Q: A proline near the beginning of the target chain sits in a site formed mostly by helices. The target is Regulator of G-protein signaling 1 from Percomorphaceae, with this sequence: MAPVDDVMAWGESLDQLLECKTGQLVFEEFLRTEYSEENLLFWLACEDFKKITSETEMTVAAKRIYTEFVQVDALRQINIDCVTREEISENLSQPGPNCFDRAQRLIYSLMENDCYPRFLKSEIYQTLLEQAEQQ

The starting design is a 73-residue minibinder: DEEVAREVIAVAEELGGPSMVPFLESIIADIDEDERRAHEEGDPAGERKAETLWEILAIYLRAGLRERAERNQ

Structure prediction before any mutation:
Amino acid sequence: MAPVDDVMAWGESLDQLLECKTGQLVFEEFLRTEYSEENLLFWLACEDFKKITSETEMTVAAKRIYTEFVQVDALRQINIDCVTREEISENLSQPGPNCFDRAQRLIYSLMENDCYPRFLKSEIYQTLLEQAEQQ
Amino acid sequence: DEEVAREVIAVAEELGGPSMVPFLESIIADIDEDERRAHEEGDPAGERKAETLWEILAIYLRAGLRERAERNQ
Repeated sequence: MAPVDDVMAWGESLDQLLECKTGQLVFEEFLRTEYSEENLLFWLACEDFKKITSETEMTVAAKRIYTEFVQVDALRQINIDCVTREEISENLSQPGPNCFDRAQRLIYSLMENDCYPRFLKSEIYQTLLEQAEQQ
Repeated sequence: DEEVAREVIAVAEELGGPSMVPFLESIIADIDEDERRAHEEGDPAGERKAETLWEILAIYLRAGLRERAERNQ
């Protein structure tokens, strides 16, 4: 019954969708068809980043996140303002656990206001919801 | 086709546990029924739904294979 309950919960909030591993994977595929999967991938990387307890590991991870998602020529560059980008850049040598918090909140808001409503109306989600309700 | 469906179920069970089995089996059964009706009755809406259900199975397969590869690193 977990998959049925999971699919229904995804429609209640973006928080519920992102708390579920399967939900993350389904949402990632939807975002890939919309060419915006970098938003979810960044958000998830920030969640993993906050779990790091070693200062050395945190510094390595922060630089990797910056290179992949934040710097101007990043292949998976997220759309954030230049002030937010500069603040992250200034903290890379000694990153705290909140290094990406502002960017993460901006990206969450972008997904919540744009891609998430479209996901709920998507054929993928509606078919999954129908399938779950038949159980 | 049945061999592929069993592979998807096995991989997805590794990802989400035993509850994935009956859920994915129900999806496969609905694909079979929708494809049968499309063939016999010309049901374009059912044919499109079957295609979407196949996409859903492919998503779970890809997700499960990714998890397996990460676990084996």

How does it meet that proline and the surrounding surface?

A: Binder helix 2 rests against target P3 and reaches Q131, while binder helix 3 lies across the target helices bearing L25 and T127. All structures and outcomes here are computed predictions, plausible but untested by measurement.

Q: Does F23->N loosen the binder's hold on the target?

A: Yes, the predicted hold is far weaker. In binder helix 2, F23 packs against target P3, L128, Q131 and A132. Asparagine yields no reliable pose, probably because a small polar amide cannot cover this largely nonpolar patch.

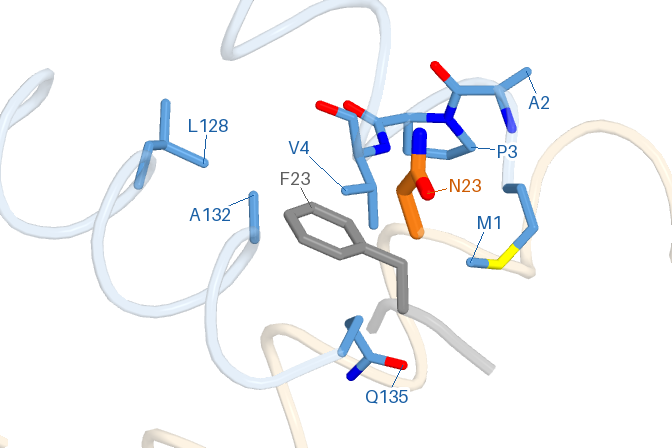
F23->N laid onto the earlier pose, with the old side chain gray, the new one orange, and target residues including P3, L128 and A132 blue. Each close-up shows one of several predicted models, with close polar atoms joined by dashes; the text goes by what most predictions agree on, which may be fewer bonds.

Q: What is the expected affinity change for R48->N?

A: A decrease. R48, in binder helix 3, lies against target E123. Asparagine may be too short to reach it, though the variant's placement is too uncertain to tell.

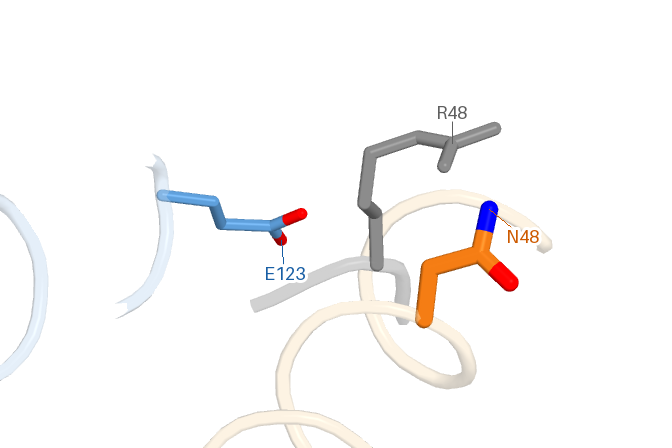
R48->N beside target E123.

Q: Does T52->H make the association less stable?

A: Yes, the modelled association is much less stable. T52, in binder helix 3, sits against target T127. With histidine no dependable pose emerges, suggesting that the ring is too bulky here.

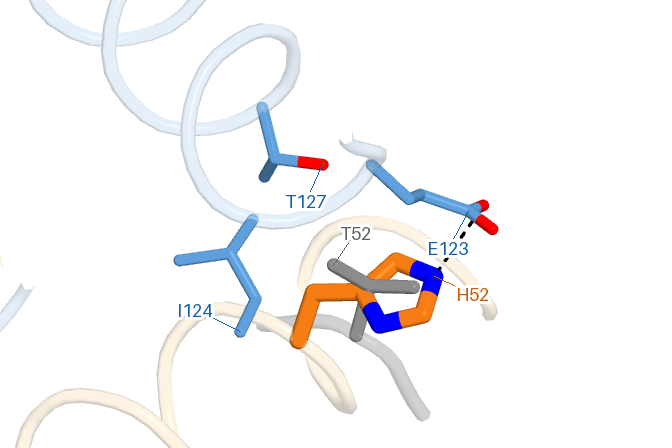
T52->H with target E123, I124 and T127.

Q: Does R66->I reduce the hold?

A: No, the predicted hold becomes far firmer, and this variant is now the best design so far. In binder helix 3, R66 forms a salt bridge with target E28 but also sits near the positive target R32. Isoleucine instead packs against target K21 and L25. Binder I56 and Y60 gain nonpolar contacts, while binder K49 and R62 lose salt bridges. Relief from repulsion and a more hydrophobic interface plausibly outweigh the lost charge pairs.

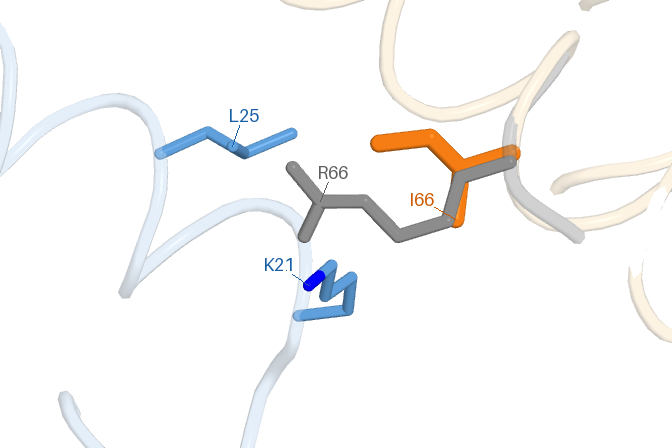
R66->I near target K21 and L25, with the old binder laid onto the new pose.

Q: With I66 carried forward, how is affinity expected to change with I59->Y?

A: It falls sharply. I59, in binder helix 3, nestles against target L25, V26 and E29. The tyrosine variant cannot be placed with confidence, perhaps because its large ring does not fit between the helices.

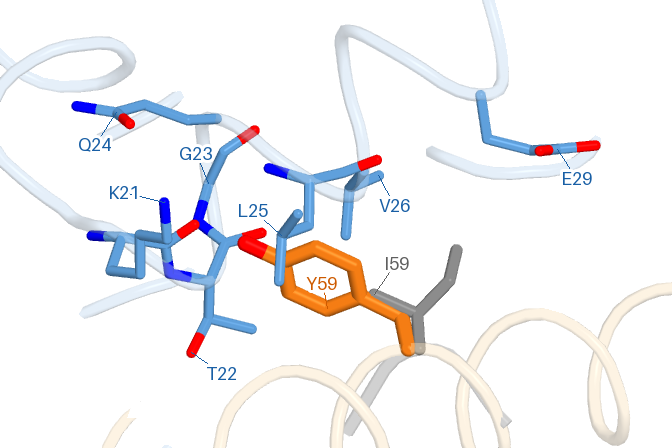
I59->Y laid onto the earlier pose, near target L25, V26 and E29.

Q: Does D30->S destabilize the association?

A: No, computed stability is about the same, so D30 stays. From binder helix 2, either side chain hydrogen-bonds to target Q131, which suggests that the negative charge is dispensable.

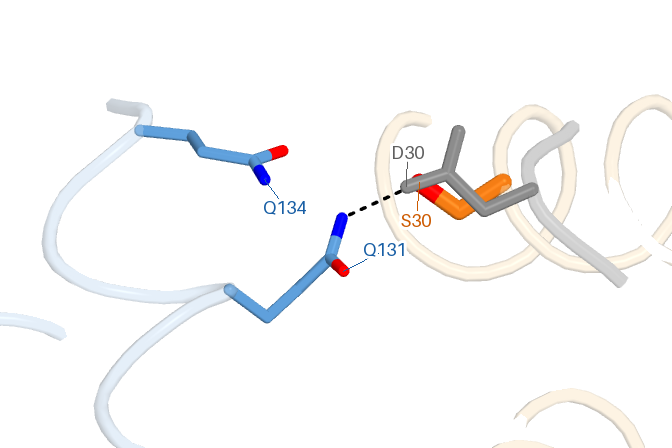
D30->S with target Q131 and Q134.

Q: Does F23->I weaken the binder's grip?

A: Yes, the predicted grip is reduced. Isoleucine still meets target P3, Q131 and A132, but loses the ring's contacts with target L128 and Q135. Binder S26 and D30 also lose hydrogen bonds to target Q131. Being hydrophobic is apparently not enough here.

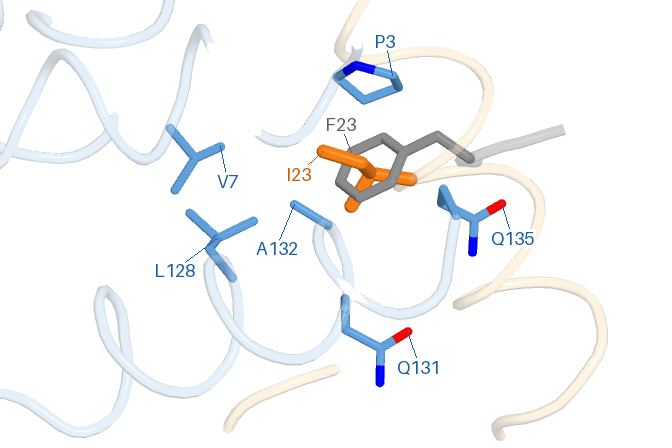
F23->I among target P3, L128, Q131, A132 and Q135.

Q: What affinity change is expected for F23->L?

A: A decrease. Leucine keeps most of phenylalanine's partners, including target L128, but loses target Q135, and binder M20 comes away from target P3. A broad, flat ring seems to fill this patch better than a branched chain.

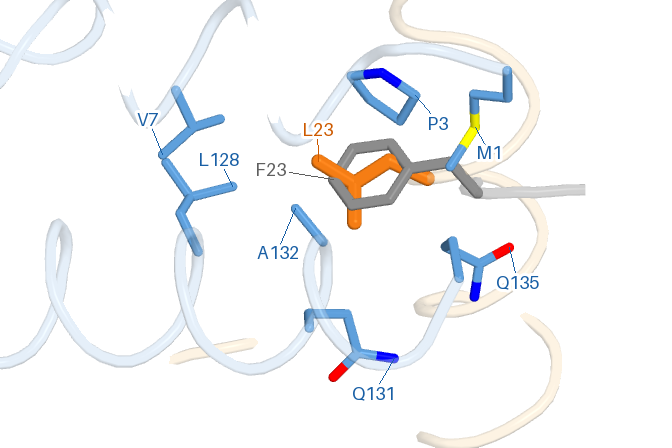
F23->L among target P3, L128, Q131, A132 and Q135.

Q: Does I59->V make the complex less stable?

A: No, modelled stability hardly changes, and I59 is kept. Valine gives up target E29 but still covers target L25 and V26, so those nonpolar contacts are probably the ones that matter.

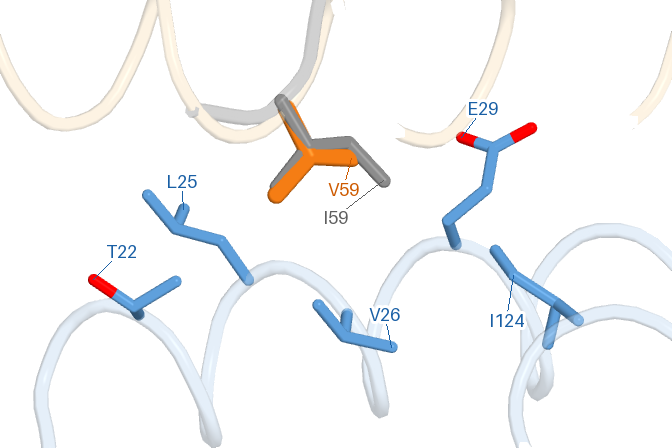
I59->V with target L25, V26 and E29.

Q: Does R48->H reduce how well the binder holds on?

A: No, the predicted hold is essentially unaffected, and R48 remains. In the best design so far, arginine only grazes target E123, whereas histidine rests against it and forms a hydrogen bond. That gain may be offset as binder T52 loses its packing against target E123, and binder I66 against target L25.

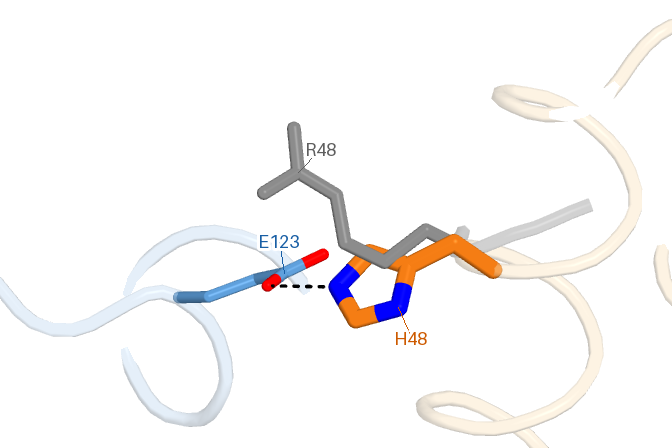
R48->H beside target E123.

Q: What is the expected affinity change for I66->L?

A: None to speak of, so I66 stays. Leucine merely brushes target K21 and L25, where isoleucine sits closely, and binder K49 regains its salt bridge with target E130. Having a nonpolar residue in place of arginine may matter more than the exact fit.

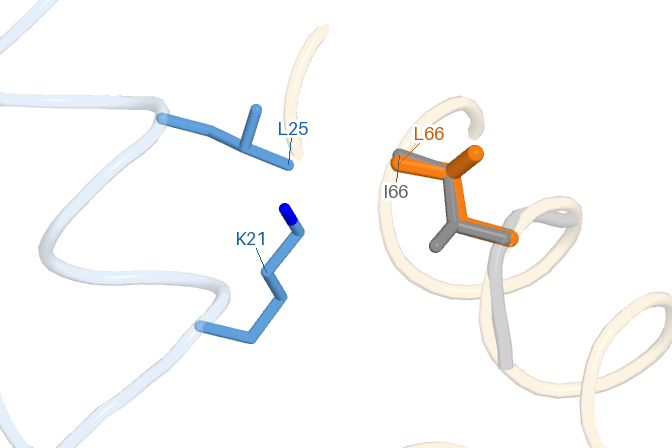
I66->L with target K21 and L25.

Q: Does A63->L make the association less stable?

A: Yes, it is predicted to be far less stable. A63, in binder helix 3, sits against target T22, and leucine touches target K21 and L25 as well. However, binder Y60 loses target L128, binder I66 loses target K21, and binder S26 loses a backbone hydrogen bond to target Q131. The larger side chain probably acts as a wedge, adding contacts locally while disturbing others.

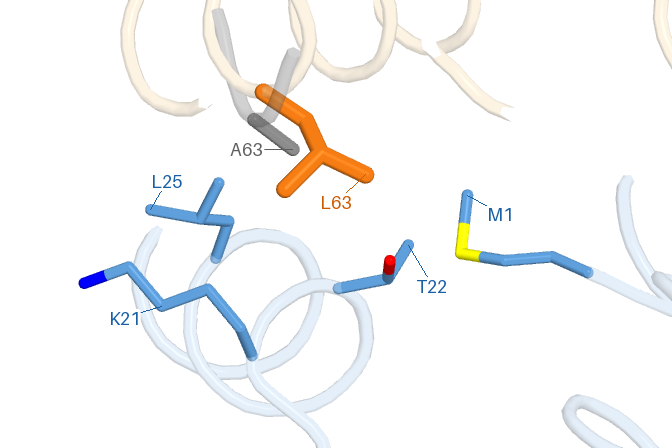
A63->L with target K21, T22 and L25.

Q: Does I56->H loosen the hold?

A: Yes, the computed hold is greatly reduced. I56, in binder helix 3, fits against target I124, T127 and L128. Histidine gives no trustworthy pose, likely because a polar ring suits this mostly hydrophobic surface poorly.

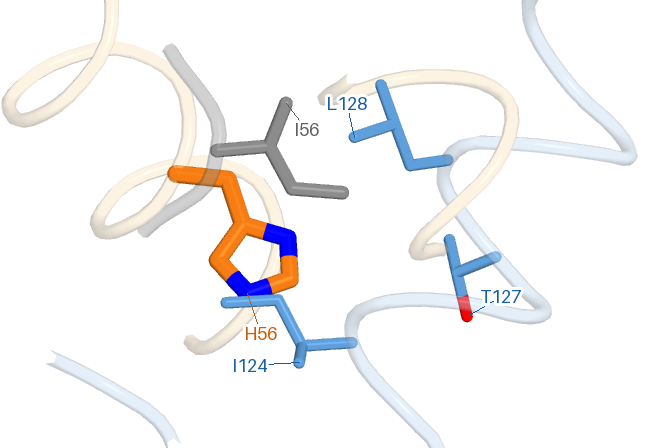
I56->H laid onto the earlier pose, near target I124, T127 and L128.

Q: How is affinity expected to respond to M20->Y?

A: It stays about level, and M20 is retained. From binder helix 2, both residues lean on target P3, and tyrosine adds a hydrogen bond to target D6. That bond may bring little because it replaces bonds to water.

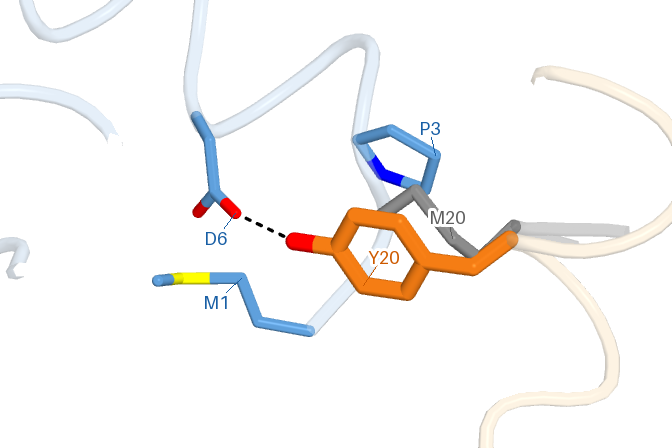
M20->Y with target M1, P3 and D6.

Q: Does P22->R destabilize the complex?

A: No, the modelled complex becomes more stable, making this the best design so far. At this position in binder helix 2, proline and arginine alike only skim target Q135. Binder S26 loses its backbone hydrogen bond to target Q131, and binder I66 loses contact with target L25. The contacts do not explain the improvement.

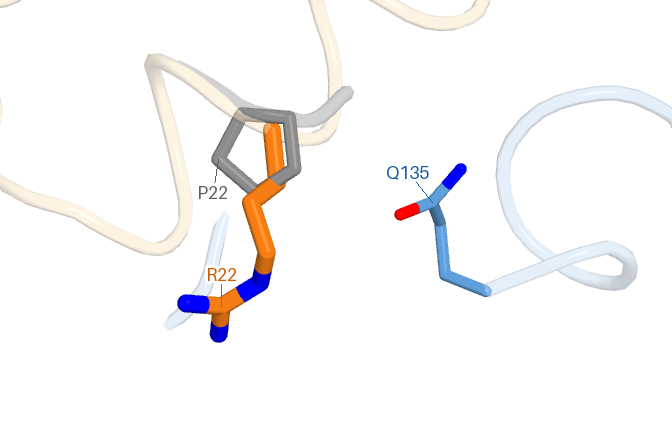
P22->R beside target Q135.

Q: With R22 and I66 in the binder, does F23->R reduce the hold?

A: Yes, the predicted hold is much weaker. Phenylalanine spans target P3, L128, Q131, A132 and Q135, while the arginine variant has no reliable placement. Burying a charge in that patch is probably costly.

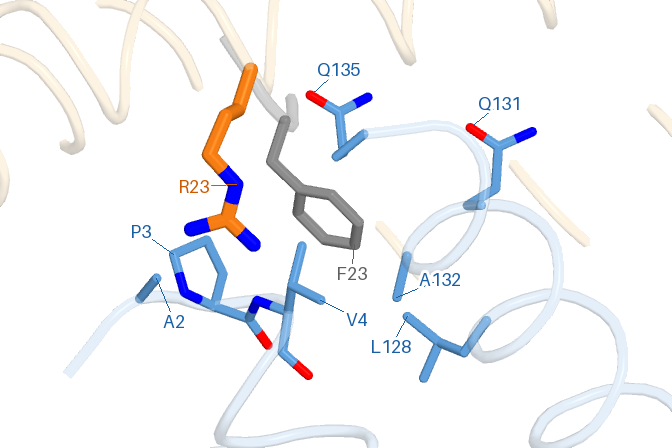
F23->R laid onto the earlier pose, near target P3, L128, Q131 and A132.

Q: Which design ranks highest overall?

A: The one with the replacements R66->I and P22->R, which is predicted to bind far better than the start. Its sequence is: DEEVAREVIAVAEELGGPSMVRFLESIIADIDEDERRAHEEGDPAGERKAETLWEILAIYLRAGLIERAERNQ

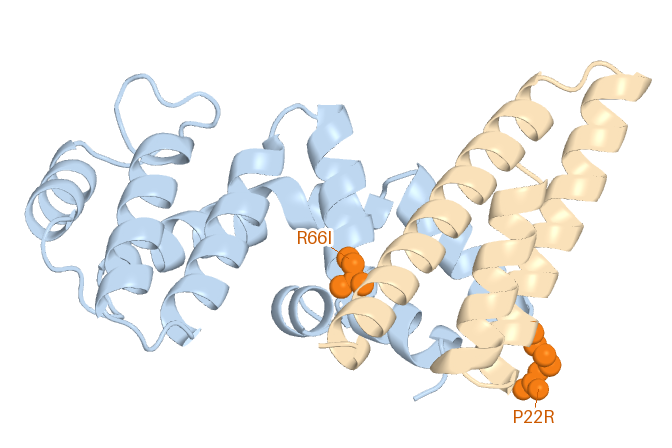
The whole final complex, with the target pale blue, the binder pale orange, and the side chains that differ from the start as orange spheres.

Q: What does this target want from a binder?

A: The predictions favor a closely fitted hydrophobic core. On binder helix 2, that means phenylalanine at 23, covering target P3, L128 and A132. On binder helix 3, they favor isoleucine at 56 against target I124 and L128, isoleucine or valine at 59 against target L25 and V26, and isoleucine or leucine at 66 near target K21. Binder positions 52 and 63 appear to need compact residues, here threonine and alanine.

Elsewhere the binder has more freedom, with methionine or tyrosine at 20, aspartate or serine at 30, and arginine or histidine at 48. Arginine is favored over proline at 22, for reasons that remain unclear. The predictions argue against polar, charged or smaller aliphatic residues at binder position 23, asparagine at 48, histidine at 56, arginine at 66, and added bulk at 52, 59 or 63.